Researcher: The target is a TraE/TraK family type IV conjugative transfer system protein from Enterobacter kobei, and the binder is an 87-residue minibinder.

Target: MTQFAASFIYWRLNVTPENIDNNQKMILGFVPSAERDELKKALDIEAERIRKAGISTQFDTKEIRVMDDGSVQYSGVLKSSTTNGVIITPMKDQEKTYRLKLSYENGVINLHSFEELQPVSTTN

Starting design: GLSIDDYTVDIVPEGDDTYVAYLYDEDGNEVSKDTTEVKDGKLEFSFYDEDNDVYITLTIDKDGEAYAKVRPADVPEEVAKWFLDFN

The predicted pose of the binder on its target:
């Protein structure tokens, strides 16, 4: 289960304008047919943004948690850059948390959700 | 109080299982509030920040662990479980 979660993290979070179509195709193959249209809508928005802004990202995992409901949570650093075709400009590194829901049914791995969570901390 | 990104949230009891949450921006201005009751041991508050045009959901689960989700308003709600916001 966690091997598959790592692959989804890799494909979804290590993107460039050049690889985004192929990466998205890999993920769509693991989503149940009933949910593919919803995912395709989200992926099309993301691909448009990635291409227009020339964004490339790379995720450096720091922590993995398996939640009580069986979902998997990845925390780490998302490193980003943007390009205008001539110059590559690094952007500020961001701490990110993602939660994935997977299932294993009839020998098939299904991805049911892939969400970004914002951390919540206590203030005084 | 709780922090979500640059926002702060204060949660106060209003009744039996009912709570109100106030969302404040980084300058301390109230930008949203929501009243909800405990459902299945959890609290889920929904906020809208008009200035940044984003929806914010704060969940406190039955173990007391808090999570937030932020969704730009131009992203449809039906794709929220798939949407990632790249810079």
């Amino acid at each position: 289960m966690t091997q598959f979660a790592a692959s989804f993290i890799y494909w979804r979070l290590n993107v460039t304008p050049e690889n985004i179509d192929n990466n998205q195709k890999m993920i769509l193959g693991f989503v149940p047919s009933a949910e593919r249209d919803e995912l395709k809508k989200a992926l099309d928005i993301e691909a448009e943004r990635i291409r227009k802004a020339g964004i490339s990202t790379q995720f450096d995992t720091k922590e993995i948690r398996v939640m009580d409901d069986g979902s998997v949570q990845y925390s780490g650093v998302l490193k980003s850059s943007t390009t205008n075709g001539v110059i590559i400009t690094p952007m500020k590194d961001q701490e990110k948390t993602y939660r994935l829901k997977l299932s294993y049914e009839n020998g098939v791995i299904n991805l049911h959700s892939f969400e970004e969570l914002q951390p919540v901390s206590t203030t005084n | 109080g709780l922090s979500i990104d640059d926002y702060t949230v204060d949660i106060v009891p209003e009744g039996d299982d009912t709570y109100v949450a106030y969302l404040y921006d980084e300058d301390g201005n109230e930008v949203s509030k929501d009243t909800t009751e405990v459902k299945d041991g959890k609290l889920e508050f929904s906020f809208y920040d008009e200035d940044n045009d984003v929806y914010i959901t704060l969940t406190i689960d039955k173990d007391g662990e808090a999570y937030a989700k932020v969704r730009p308003a131009d992203v449809p709600e039906e794709v929220a479980k798939w949407f990632l916001d790249f810079n």

How does it sit?

Modeller: All structures and changes in binding here come from computation, not measurement. The binder's first and seventh strands form backbone hydrogen bonds with the target's tail, at Q118, S121 and T123. The binder's own C-terminal loop runs along target F114 to E116, with W82, L84 and F86 lying against nearby helices and strands. This design is our reference until another improves on it.

Researcher: What happens with E65W in strand seven, plus E78Q and W82N in that loop?

Modeller: Predicted binding is weaker. Binder W82 spans a pocket including target V31, L39 and L111. Of those three, the small, polar asparagine reaches only L39, though it hydrogen-bonds to the target's F114 backbone. W65 gives up a salt bridge to target R65, while Q78 settles against target E38. Either the emptier pocket or the missing bridge could be responsible.

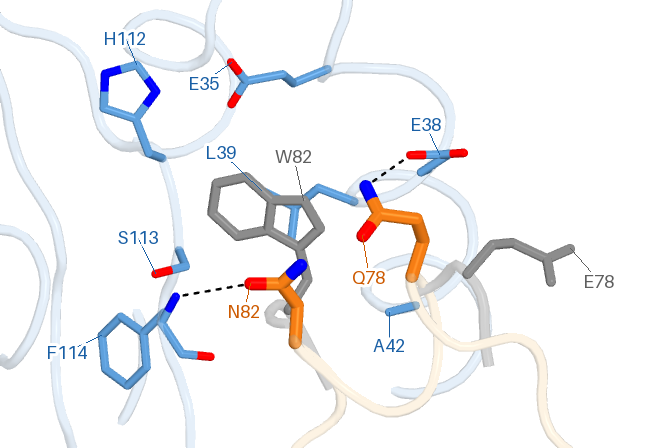
W82N and E78Q near target E38, L39 and F114, with old side chains gray, new ones orange and target residues blue. Each close-up shows one of several predicted models, with close polar atoms joined by dashes; only those that persist from model to model count as bonds in the text.

Researcher: And L84E alone?

Modeller: That brings a large predicted loss. Leucine rests against target R12, Y98 and F114, among others. Glutamate keeps only Y98 and sits near target E116, so it probably trades nonpolar contact for charge repulsion.

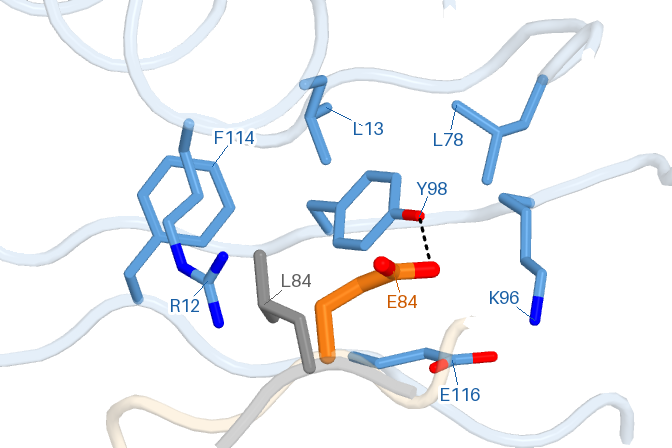
L84E among target R12, Y98, F114 and E116.

Researcher: What about A68H in strand seven with K81H in the loop?

Modeller: Predicted affinity decreases. H68 adds hydrogen bonds to target Q118. But K81 forms salt bridges with target E35 and E38 and a backbone bond with F114, whereas H81 makes only a hydrogen bond to E35. A shorter, mostly neutral side chain may suit that acidic patch less well.

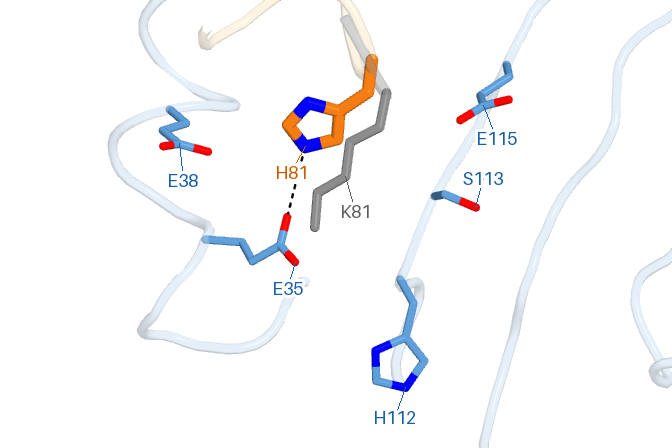
K81H beside target E35 and E38.

Researcher: How does S3R in strand one fare with W82Y?

Modeller: The pair gives a predicted gain and becomes the reference. R3 keeps serine's backbone bond to target S121. Tyrosine retains much of tryptophan's pocket contact and adds hydrogen bonds to target E35 and the L111 and H112 backbones. A ring with a polar tip plausibly fits this partly polar pocket, although neither mutation appears alone.

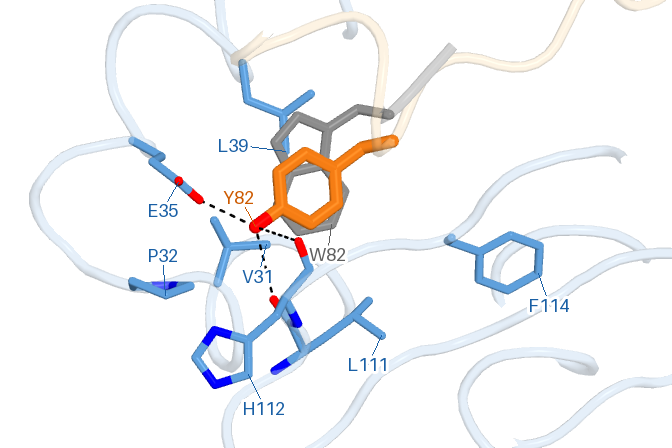
W82Y among target V31, E35, L39, L111 and H112.

Researcher: What do Y82K and N87F, at the binder's tip, do?

Modeller: They are predicted to be very harmful. K82 stays in the pocket and pairs with target E35, but binder K81 loses its own bridge to E35. F87 gains contact with target R49, I55 and T57, where asparagine does little. Losing the ring and competing for E35 may outweigh that.

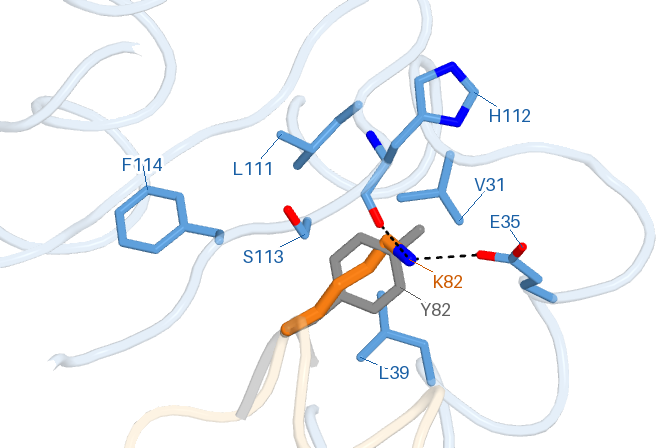
Y82K with target E35, L39 and H112.

Researcher: How about K62Y, in the loop before strand seven, with K69Q and L84F?

Modeller: This design has weaker predicted binding. Both lysines surrender salt bridges, K62 with target D68 and K69 with target E115, though Q69 still hydrogen-bonds there. F84 adds contact with target L13, but binder Y82 loses its backbone bond to target R12. The ring may crowd the site, but its share of the loss is unclear.

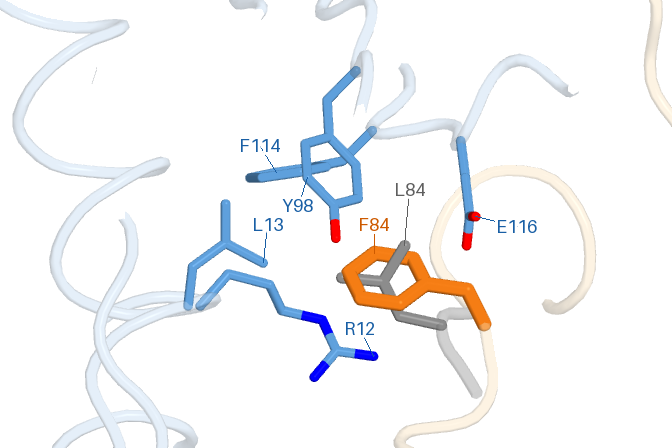
L84F near target R12, L13, Y98 and F114.

Researcher: And G1V at the N terminus with K62L?

Modeller: Predicted affinity falls. V1 keeps the backbone pairing with target T123 but drops glycine's additional hydrogen bond to it. L62 cannot pair with target D68 and finds no lasting partner. Either change could matter.

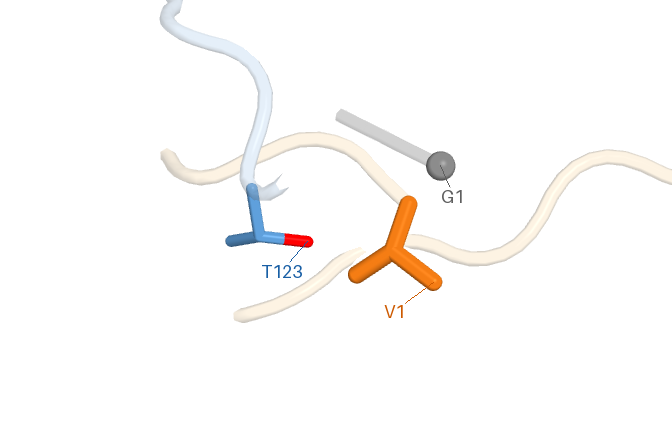
G1V beside target T123.

Researcher: What comes of D5L, just after strand one, and L58R in strand six?

Modeller: Predicted binding is much weaker. Position 5 only grazes target P119 either way. R58 still contacts target V120, but puts a charge where leucine offers a nonpolar match, which may be costly. Nearby, binder K62 loses its salt bridge, while binder D61 gains one with target R99.

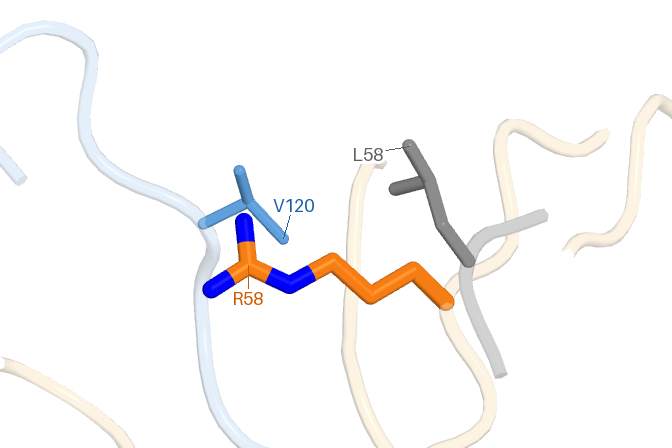
L58R against target V120.

Researcher: Suppose strand seven takes Y67H and A68M?

Modeller: The predicted loss is large, and the binder's placement becomes too uncertain to assign new contacts. In the reference, Y67 hydrogen-bonds to target R99 and lies against L117, while A68 pairs with the target's Q118 backbone. Disturbing that stretch is a possible cause.

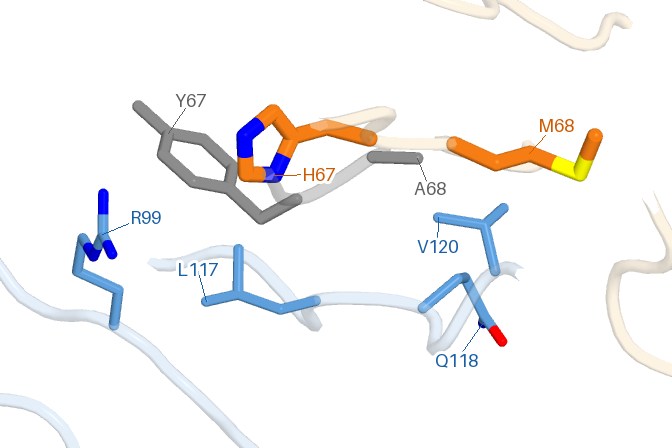
Y67H and A68M with target R99, L117, Q118 and V120.

Researcher: What does L84V do by itself?

Modeller: Predicted affinity increases, making this the reference. Valine keeps leucine's contacts with target R12, Y98 and F114. Binder D85 gains a backbone hydrogen bond to target E116, and binder F86 reaches target V15. A smaller nonpolar side chain may let the neighbouring loop settle better.

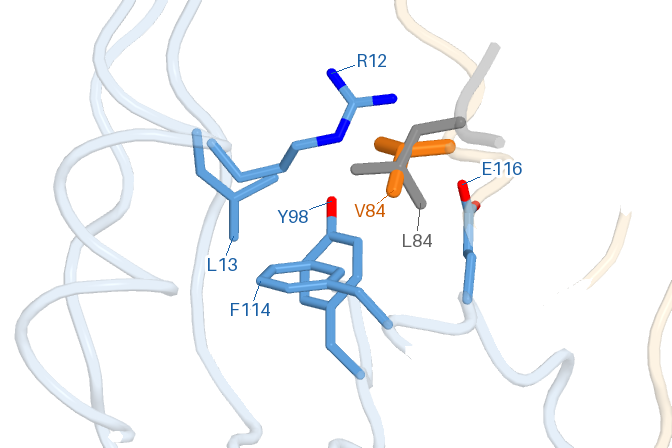
L84V near target R12, Y98 and F114.

Researcher: And A66P in strand seven with N87Q?

Modeller: Together they are predicted to be harmless but no help, so the reference stays. Proline touches target V120 as alanine does. Position 87 merely shifts from brushing target R49 and Q94 to brushing M91.

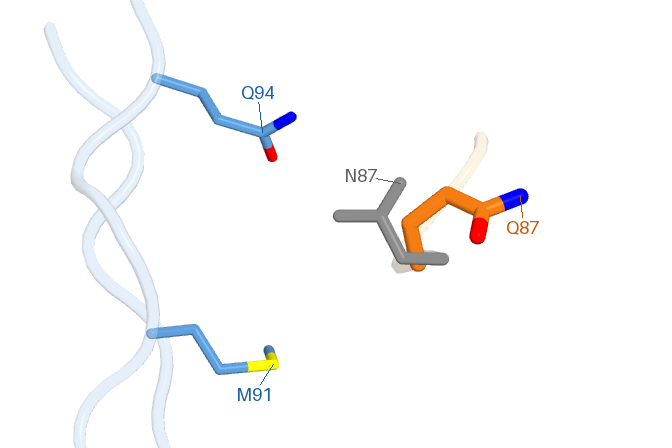
N87Q near target M91 and Q94.

Researcher: What if N87Q comes with K69T and F86L?

Modeller: That combination is predicted to be helpful, and all three carry forward. L86 keeps target V15 and adds L13, leaving phenylalanine's contacts with E46, I50 and T57. Q87 now lies against target R49 and I55. T69 gives up the salt bridge to target E115, so that bridge seems dispensable here. The loop's end may fit better, but no single mutation can take the credit.

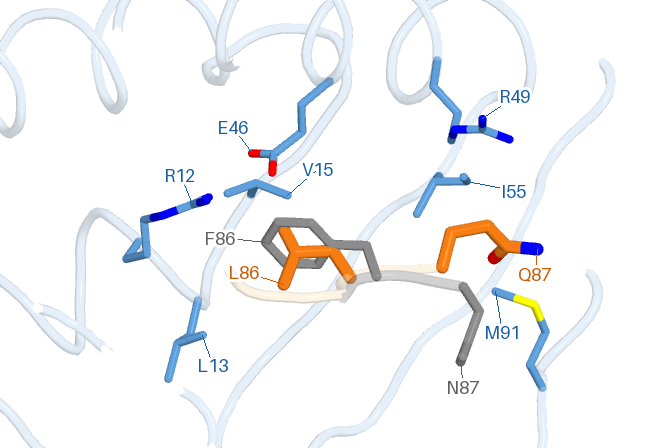
F86L and N87Q with target L13, V15, R49 and I55.

Researcher: How do K81L, V84L and L86R fare together?

Modeller: Predicted affinity drops sharply. L81 keeps the backbone bond to target F114 but cannot bridge to E35. L84 adds contact with target E116, yet reverses a helpful mutation. R86 leaves the nonpolar target L13 and V15, pairing with E46 but approaching the positive R12. All three could contribute.

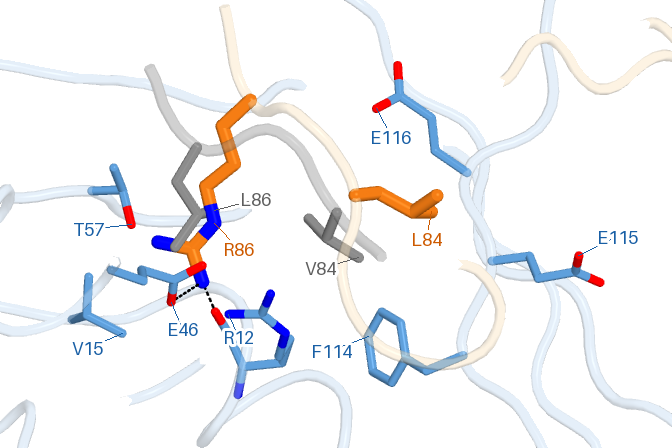
V84L and L86R near target R12, V15, E46 and F114.

Researcher: What about A68M, E78R and Y82W?

Modeller: They give a predicted loss. R78 turns a like-charge encounter with target E38 into a salt bridge, and M68 adds contact with target Q118 and V120. However, W82 lacks tyrosine's hydrogen bonds to target E35, L111 and H112, despite a backbone bond to R12. The target's tail also shifts its pairing from binder G1 to V9. Those changes may outweigh the additions.

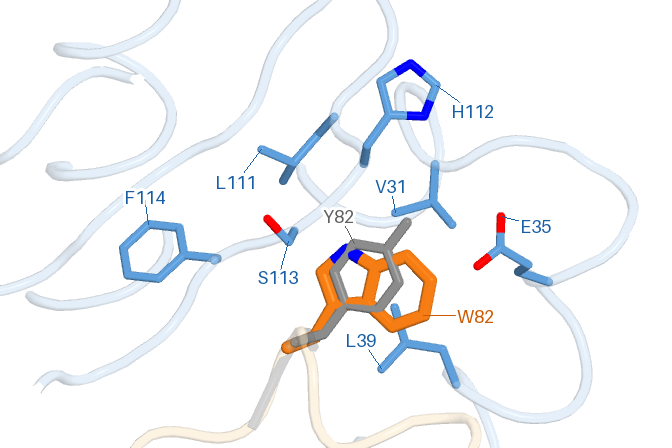
Y82W among target V31, E35, L39 and H112.

Researcher: And L2M in strand one, with A68S and K81F?

Modeller: Predicted binding is far weaker, with no reliable arrangement of the complex to inspect. In the reference, L2 touches target V120 and T122, A68 pairs with target Q118, and K81 bridges to target E35. Phenylalanine cannot supply that charge, but the cause remains uncertain.

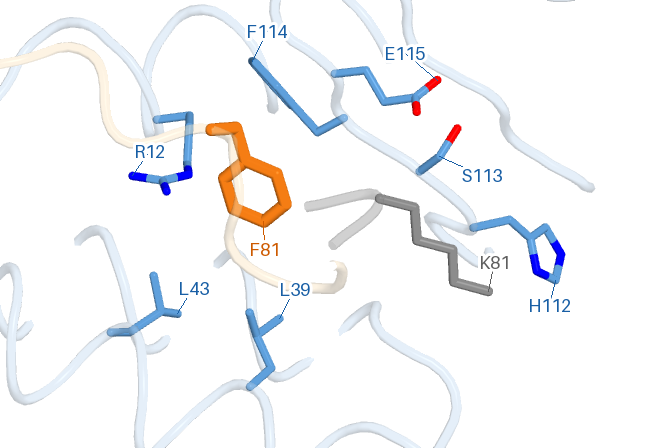
K81F laid onto the reference's pose, near target H112, S113 and F114.

Researcher: What happens with P76H and Y82N in the C-terminal loop?

Modeller: There is a large predicted loss. H76 contacts target E38 just as proline does. N82 keeps target L39 and bonds to the F114 backbone, but abandons V31, L111 and tyrosine's hydrogen bonds. An underfilled pocket is the likelier explanation, though replacing proline could also loosen the loop.

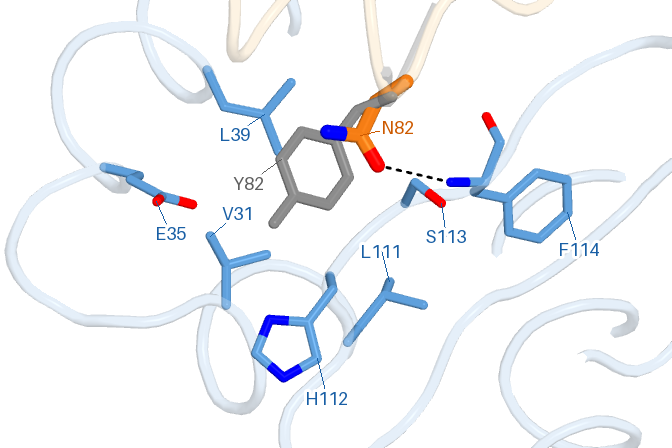
Y82N near target V31, L39, L111 and F114.

Researcher: Which design is best overall?

Modeller: The one carrying S3R, K69T, Y82 in place of tryptophan, L84V, F86L and N87Q. Its predicted binding is much stronger than the start's, and its interface is modelled with confidence.

Final design: GLRIDDYTVDIVPEGDDTYVAYLYDEDGNEVSKDTTEVKDGKLEFSFYDEDNDVYITLTIDKDGEAYATVRPADVPEEVAKYFVDLQ

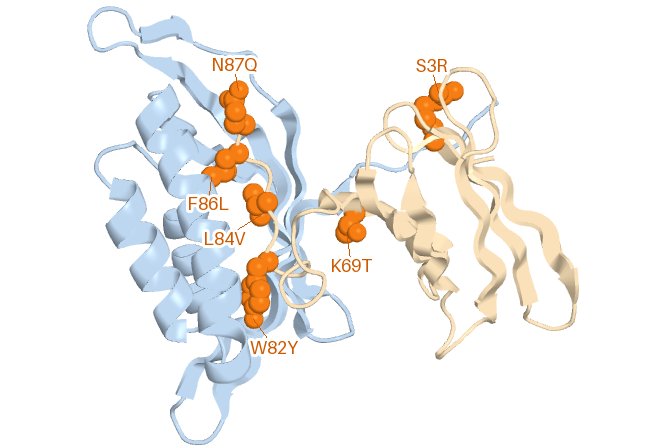
The final complex, with the target pale blue, the binder pale orange and side chains that differ from the start as orange spheres.

Researcher: So what does this target want from a binder?

Modeller: The predictions favor two gripping regions. At the target's tail, they favor backbone pairing through binder positions 1, 3 and 68, nonpolar residues such as L2 and L58 around target V120, and Y67 against target R99 and L117.

In the binder's C-terminal loop, they favor lysine at 81 for target E35, and tyrosine at 82 to fill the V31, L39 and L111 pocket while hydrogen-bonding within it. Position 84 suits a small nonpolar residue against target Y98 and F114. The best design also has leucine at 86 against target L13 and V15, and glutamine at 87 beside target R49 and I55.

They disfavor glutamate at 84 and, less certainly, arginine at 58 or 86, asparagine or lysine at 82, and replacing K62 or K81. Only the valine and glutamate at 84 appear as single mutations, so the other preferences are inferred from combinations.